# Nanobody variants against an AraC family transcriptional regulator from Bacillota

Target sequence: MLRCFKNITGQSPFEYLKNYRLRNTAYMIKNTSDSINAICGLCGFDDHSYFSKAFKEAYGCSPRDFRK

Starting nanobody, numbered sequentially along its chain: QVQLQESGGGLVQAGGSLRLSCAASERTFSIILMGWFRQGPGKEREFAAAINDTGDFIYYADSVKGRFTISRDNDKNTVYLQMNSLKPDDTAVYYCAAESPLKFSGSNEESVFGYWGQGTQVTVSS

Co-folded model of the target and the binder:
């Protein structure tokens, strides 16, 4: 089982809000069957490439791998 | 659309205290971040403090840390800035600000604050 975790330390208001939205995506990925694309938009990310990069930076793995 | 109105500014002696209020025109509990900025004479607007919806995230600029306290009352749609031990350098127009609903993309990693009040003047005399 691939399990990806990374401790997030947000210091600025921008980093706090970004991490807040990423935490919402992580919750929805684990607890719903919604597509990754839908979750991205619902949680306040407009660009999939940016979202995937930010998610991997925060959680150490891709959104798809996190769902597994 | 959120409209923000600051109040509580005025003239105060150095070492004194003031409490600023920022009332929002609509419910703010869907807005995660609110905060305060200030602009002194001849200076650029600078960040002072921010608070999230639950109050468990609070962030201060180094210049005000320990002297200013931000708080939030969601039932009243109001954010406060308690300013203690005021110095002449704290003289500024103080602006309330709120997070905008703008989605993040690779081309807009700028400030998260998009709603602004008109400002309230604080003048600290020596």
């Amino acid at each position: 089982m691939l399990r990806c975790f990374k401790n997030i330390t947000g210091q600025s208001p921008f980093e706090y809000l970004k991490n807040y939205r990423l935490r919402n995506t992580a919750y929805m990925i684990k607890n719903t069957s919604d597509s990754i694309n839908a979750i991205c938009g619902l949680c306040g990310f407009d660009d999939h490439s940016y979202f995937s990069k930010a998610f991997k930076e925060a959680y150490g793995c891709s959104p798809r791998d996190f769902r597994k | 659309q959120v409209q923000l109105q600051e109040s509580g500014g005025g003239l105060v002696q150095a070492g004194g205290s003031l409490r600023l209020s920022c009332a929002a025109s609509e419910r703010t509990f869907s807005i995660i971040l609110m905060g305060w900025f200030r602009q002194g004479p001849g200076k650029e607007r600078e960040f002072a403090a921010a608070i999230n919806d639950t109050g468990d995230f609070i962030y201060y600029a180094d210049s005000v840390k320990g002297r200013f306290t931000i708080s939030r009352d969601n039932d009243k749609n109001t954010v406060y800035l308690q300013m203690n031990s005021l110095k002449p350098d704290d003289t500024a127009v103080y602006y309330c600000a709120a997070e905008s609903p703008l989605k993040f993309s690779g081309s807009n990693e700028e400030s998260v604050f998009g709603y602004w009040g008109q400002g309230t003047q604080v003048t600290v005399s020596s």

All structures and outcomes here are computed predictions, and none has been checked by experiment.

## Serine 100 to tyrosine, phenylalanine 113 to leucine

This CDR3 variant is predicted to bind worse than the starting nanobody, which remains the template, the design that each new variant modifies and is compared with. Ser100 only grazes target Arg21, and Phe113 grazes target Pro13. The variant has no reliable pose, and such faint contacts do not explain why.

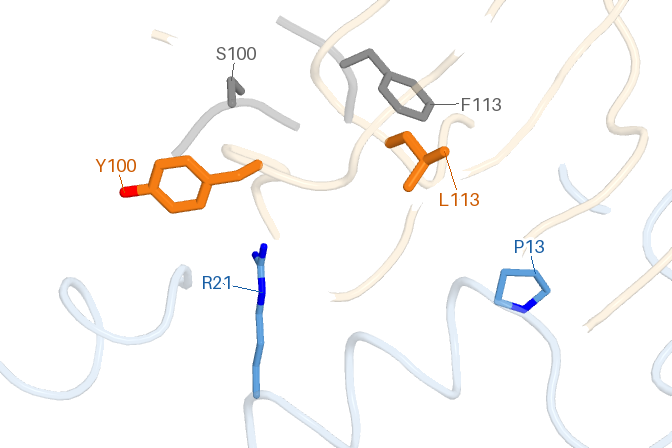
Serine 100 to tyrosine and phenylalanine 113 to leucine, with old side chains gray, new ones orange, and target Pro13 and Arg21 blue. The close-ups each come from a single predicted structure, whose polar contacts are dashed; a bond that most other predictions lack is treated as absent in the text.

## Phenylalanine 57 to tyrosine, leucine 102 to threonine

Together these replacements are predicted to boost binding, and both enter the template. In CDR2, Tyr57 keeps the ring's packing against target Pro13 and Tyr16, while its hydroxyl adds hydrogen bonds to the backbone of target Gln11 and Ser12. In CDR3, Thr102 lacks Leu102's backbone hydrogen bond to target Arg21, but the binder's Lys103 takes it over. The hydroxyl is a plausible contributor, though it is not tested alone.

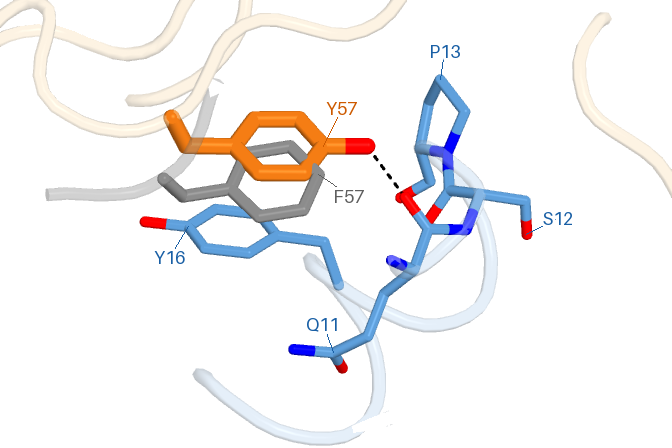
Phenylalanine 57 to tyrosine, with target Gln11, Ser12, Pro13 and Tyr16.

## Serine 100 to aspartate, glutamate 109 to aspartate

The result is a predicted gain, and both CDR3 replacements are kept. Asp100 preserves the backbone hydrogen bond that Ser100 now makes to target Arg21, and its negative charge may suit that neighbor. The shorter Asp109 retains hydrogen bonds to target Ser12 and the Phe14 backbone but stops packing on Phe14. No added contact accounts for the gain.

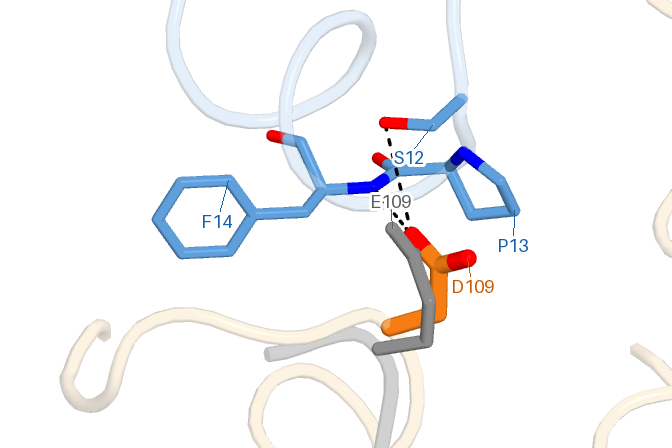
Glutamate 109 to aspartate, with target Ser12, Pro13 and Phe14.

## Tyrosine 57 to phenylalanine, serine 107 to phenylalanine

This variant is predicted to bind far worse, so the template stands. Phe57 still packs against target Gln11, Pro13 and Tyr16 but, lacking a hydroxyl, cannot hydrogen-bond to the target backbone. In CDR3, Phe107 merely brushes target Phe14, as the serine does. The missing hydroxyl probably matters, although the added bulk may also cost something.

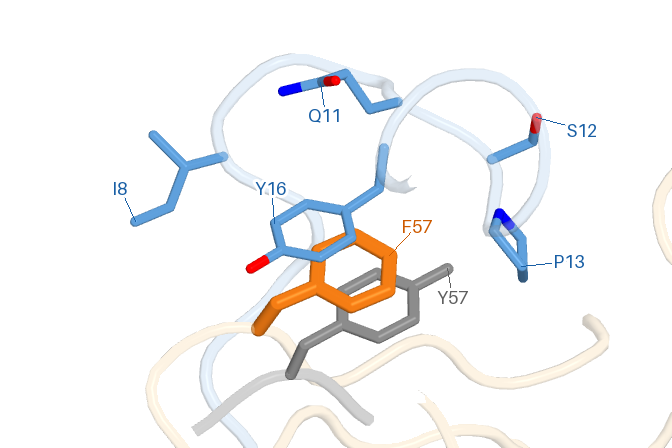
Tyrosine 57 to phenylalanine, with target Ile8, Gln11, Ser12, Pro13 and Tyr16.

## Asparagine 52 to arginine, lysine 103 to glutamine

A large predicted loss rules out this pair. In the template, Asn52 of CDR2 packs against and hydrogen-bonds to target Tyr16, while Lys103 lies against target Asp46 and bonds through its backbone to target Arg21. The variant cannot be placed with confidence. Arginine may be too long for the site beside Tyr16, but either replacement could be responsible.

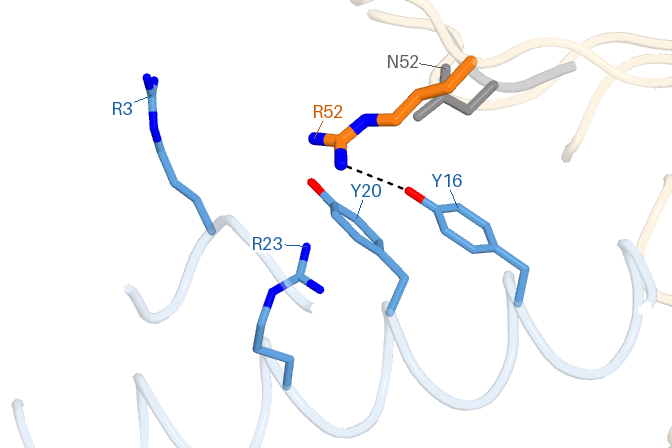
Asparagine 52 to arginine, with target Arg3, Tyr16, Tyr20 and Arg23.

## Aspartate 109 to glutamate, valine 112 to phenylalanine

These CDR3 replacements are predicted to improve binding and are carried forward. Val112 packs against target Phe14 and Leu17, and the larger Phe112 also reaches target Pro13. The restored Glu109 packs on target Phe14 without the aspartate's hydrogen bonds. Fuller coverage of this hydrophobic helix face may outweigh those lost bonds.

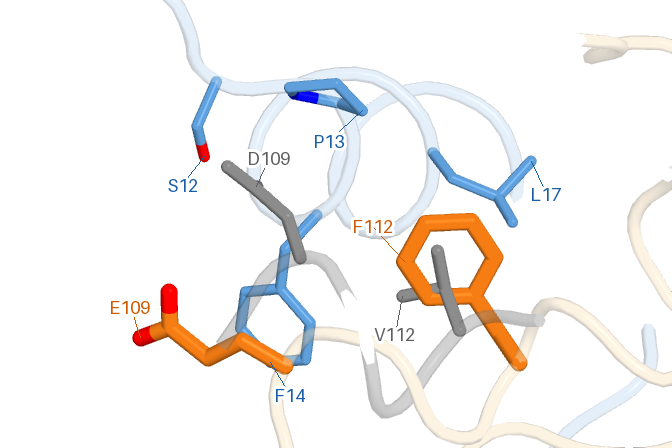
Valine 112 to phenylalanine and aspartate 109 to glutamate, with target Ser12, Pro13, Phe14 and Leu17.

## Asparagine 52 to tryptophan, aspartate 56 to tyrosine

This CDR2 pair is predicted to diminish binding sharply and is dropped. Asp56 scarcely meets target Asn7, whereas Asn52 hydrogen-bonds to target Tyr16. No dependable pose emerges. As with arginine, a large side chain at 52 may crowd a site that suits a small amide.

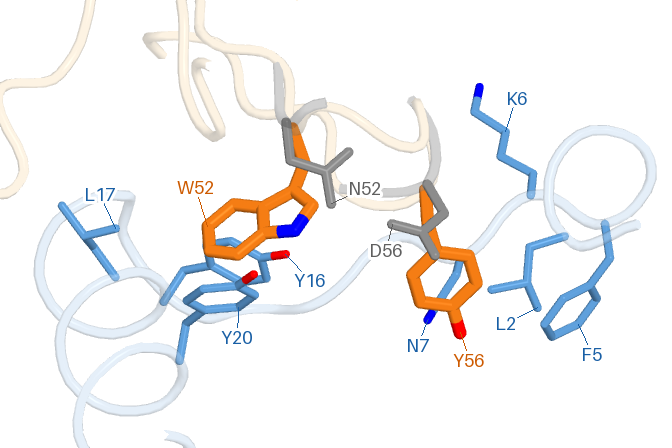
Aspartate 56 to tyrosine and asparagine 52 to tryptophan, overlaid on the template's pose near target Asn7, Tyr16 and Tyr20.

## Proline 101 to arginine, threonine 102 to glycine

The variant is predicted to bind much worse, leaving the template unchanged. Old and new residues alike only skim the target around Gly44. Elsewhere, binder Leu33 loses its packing on target Leu17, and binder Lys103 on target Asp46. Removing proline and introducing glycine may loosen CDR3, and the new positive charge sits near target Arg21.

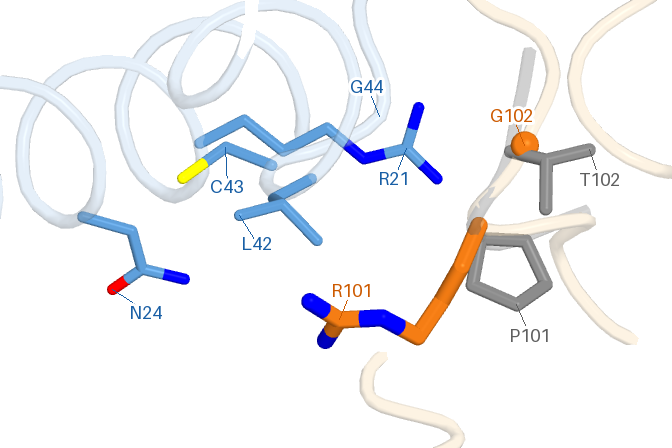
Proline 101 to arginine and threonine 102 to glycine, with target Arg21, Leu42, Cys43 and Gly44.

## Tyrosine 59 to valine, glutamate 110 to valine

This pair brings a predicted gain and joins the template. In CDR2, Tyr59 packs on target Gln11, Ser12 and Pro13, while the smaller Val59 packs on target Ile8 and Pro13. The binder's framework gains contacts too: Phe47 with target Phe5 and Ile8, and Asp62 through a backbone hydrogen bond with target Asn7. Less bulk at 59 may let this target loop approach. Neither residue at CDR3 position 110 makes lasting contact.

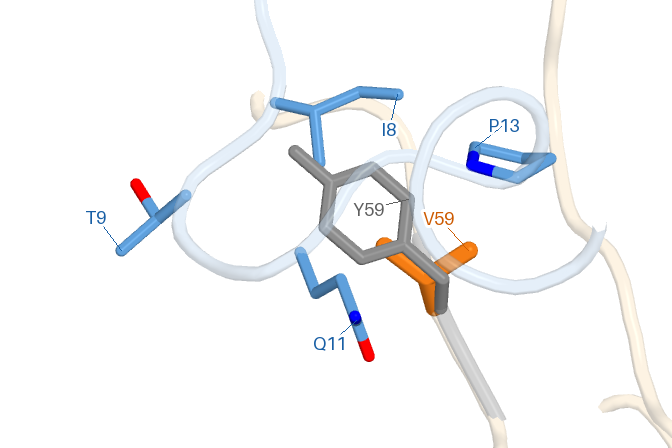
Tyrosine 59 to valine, with the old binder overlaid on the new pose near target Ile8, Thr9, Gln11 and Pro13.

## Asparagine 52 to tryptophan, phenylalanine 104 to isoleucine

These replacements are predicted to impair binding severely and are discarded. In the template, Phe104 of CDR3 nestles among target Phe14, Leu17, Lys18, Phe45 and Tyr50, with its backbone bonded to target Gly44 and Asp46. Isoleucine may fill that pocket poorly. However, the variant's pose is uncertain, and Trp52 has already appeared in a large predicted loss, so the ring's importance is not isolated.

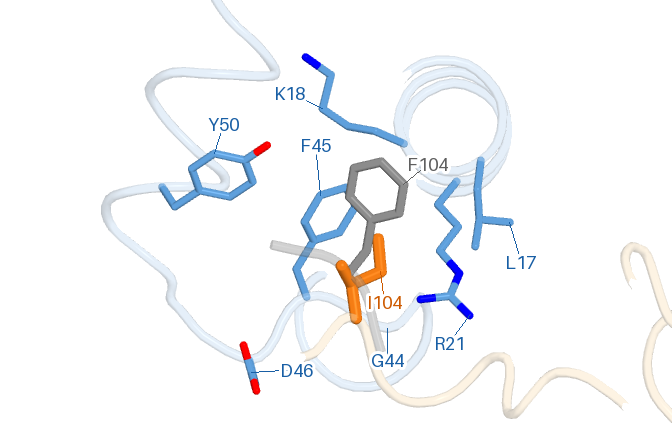
Phenylalanine 104 to isoleucine, with target Leu17, Lys18, Gly44, Phe45, Asp46 and Tyr50.

## Lysine 103 to arginine, glutamate 109 to leucine

A steep predicted loss keeps this CDR3 pair out of the template. Arginine preserves the charge of Lys103 and could in principle make the same backbone bond to target Arg21. Leucine removes the charge of Glu109, which now packs against target Phe5 and Phe14. With no trustworthy pose, the cause stays open.

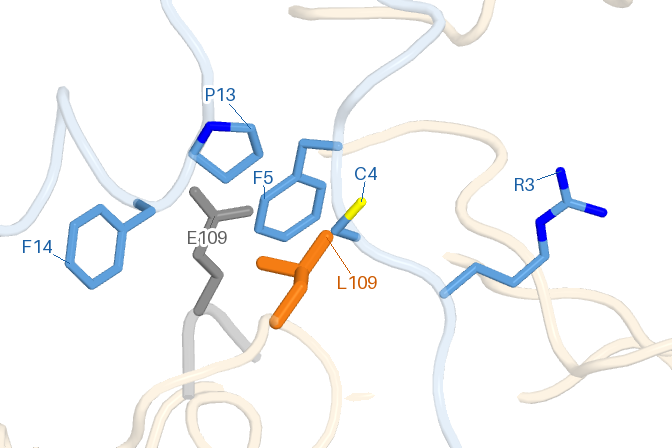
Glutamate 109 to leucine, overlaid on the template's pose near target Cys4, Phe5, Pro13 and Phe14.

## Tyrosine 57 to glutamine, serine 105 to tyrosine

This variant is predicted to bind far worse and is set aside. Its pose is unresolved. Glutamine can form hydrogen bonds but lacks the ring that Tyr57 lays against target Pro13 and Tyr16. In CDR3, Ser105 lightly touches target Phe14, Asp46, Asp47 and Tyr50, where a tyrosine might not fit.

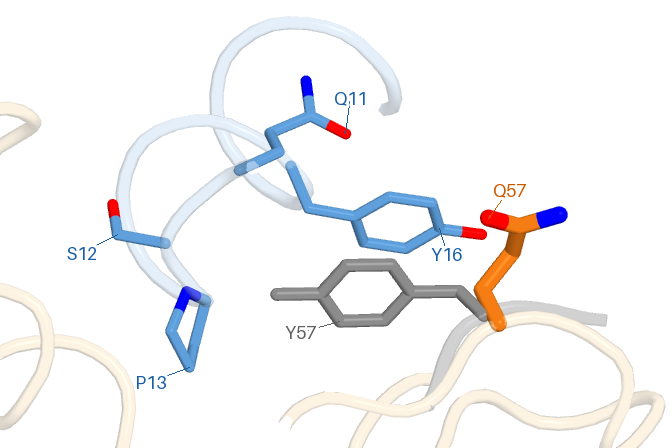
Tyrosine 57 to glutamine, overlaid on the template's pose near target Gln11, Ser12, Pro13 and Tyr16.

## Threonine 102 to tyrosine, glutamate 109 to valine

The pair is predicted to diminish binding greatly, and the template stays. Thr102 only grazes target Gly44 and Asp46, and Glu109 packs on target Phe5 and Phe14. No clear pose results. Despite those aromatic neighbors, position 109 may prefer an acid, though Tyr102 could also be at fault.

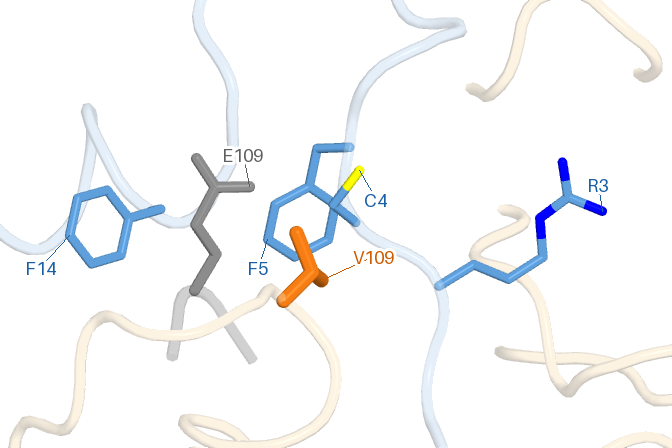
Glutamate 109 to valine, overlaid on the template's pose near target Arg3, Cys4, Phe5 and Phe14.

## Lysine 103 to arginine, glutamate 109 to valine

This combination also gives a large predicted loss and is not kept. Without a reliable pose, neither the bond from position 103 to target Arg21 nor the packing of 109 on target Phe5 and Phe14 can be traced. Each hydrophobic replacement at 109 has accompanied a large predicted loss, but always alongside another change.

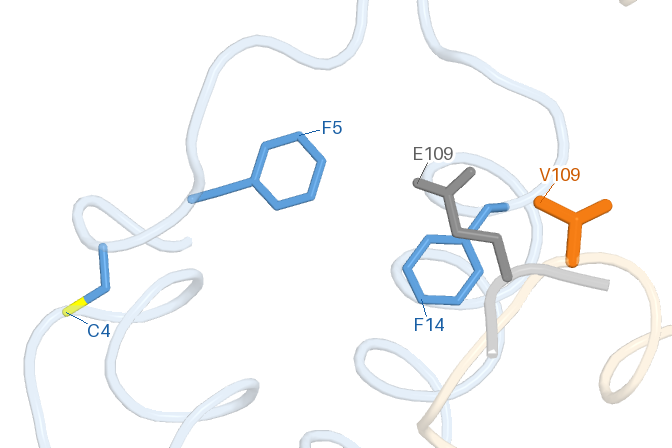
Glutamate 109 to valine, with target Cys4, Phe5 and Phe14.

## Tyrosine 57 to phenylalanine, valine 59 to tyrosine

Restoring these original CDR2 residues is predicted to impair binding, so the template holds. Phe57 again forfeits the hydrogen bonds to target Gln11 and Ser12. Tyr59 bonds to the backbone of target Cys4, but the pose shifts, and binder Phe47 and Asp62 lose the contacts gained with target Phe5, Ile8 and Asn7. This supports tyrosine 57 and valine 59 as a pair.

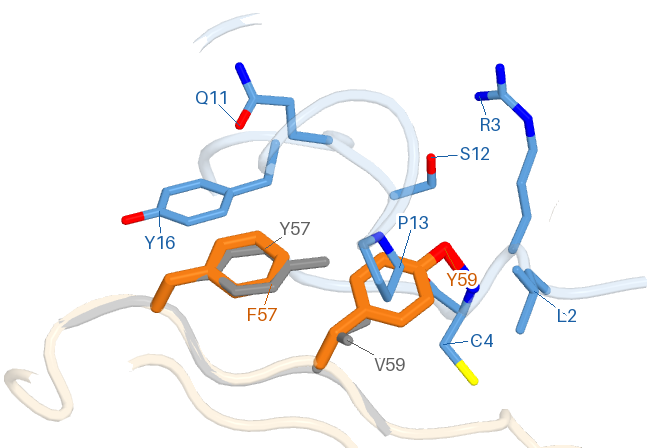
Valine 59 to tyrosine and tyrosine 57 to phenylalanine, with the old binder overlaid on the new pose near target Cys4, Gln11, Pro13 and Tyr16.

## Lysine 103 to glutamate, glycine 106 to phenylalanine

This CDR3 variant is predicted to bind much worse and is dropped. Where Gly106 only brushes the target, Phe106 packs on target Phe14, Lys18, Phe45 and Tyr50. Yet the pose shifts: binder positions 100 and 103 lose their bonds to target Arg21, and binder Phe104 loses target Lys18 and Gly44. The new ring may compete with Phe104 for its pocket, although Glu103 could contribute as well.

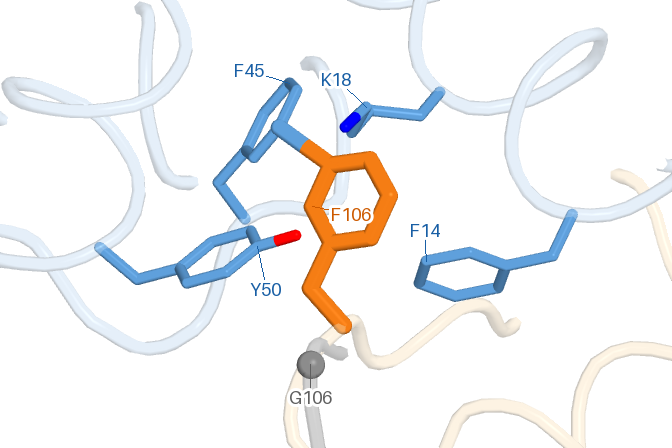
Glycine 106 to phenylalanine, with the old binder overlaid on the new pose near target Phe14, Lys18, Phe45 and Tyr50.

## The final design and what the target favors

The best design is the template that adds valines 59 and 110 to Tyr57, Asp100, Thr102 and Phe112. It is predicted to bind far better than the start, with a confidently modelled interface.

Final nanobody: QVQLQESGGGLVQAGGSLRLSCAASERTFSIILMGWFRQGPGKEREFAAAINDTGDYIVYADSVKGRFTISRDNDKNTVYLQMNSLKPDDTAVYYCAAEDPTKFSGSNEVSFFGYWGQGTQVTVSS

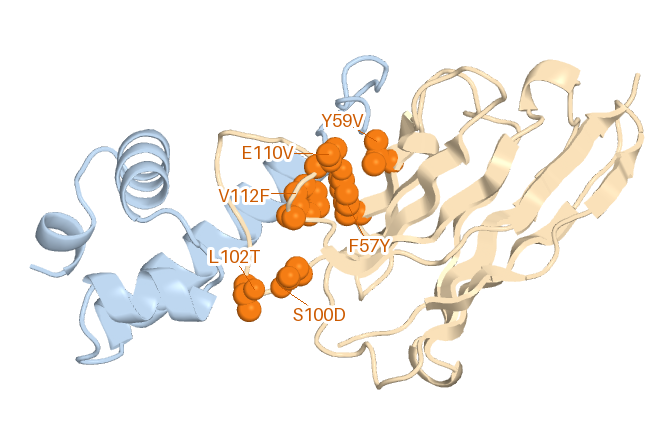
The final complex, with the target pale blue, the binder pale orange, and side chains that differ from the start as orange spheres.

The predictions favor hydrophobic coverage of the target helix spanning Pro13 to Tyr20, supplied by binder Ile32, Leu33 and Phe112, with binder Phe104 in the pocket lined by target Phe14, Leu17, Phe45 and Tyr50. Target Arg21 takes a salt bridge from binder Glu99 and backbone hydrogen bonds from binder Asp100 and Lys103.

In CDR2, they favor a small amide at 52, a ring with a hydroxyl at 57, and a compact hydrophobic residue at 59, alongside framework Phe47 and Asp62 meeting the target loop from Phe5 to Thr9. In CDR3, they favor lysine at 103 and an acid at 109.

They disfavor bulk at 52, hydrophobic residues at 109, loosening the loop at 101 and 102, and extra rings at 105 to 107 beside Phe104. Because every variant pairs its replacements, each single-position preference remains an inference.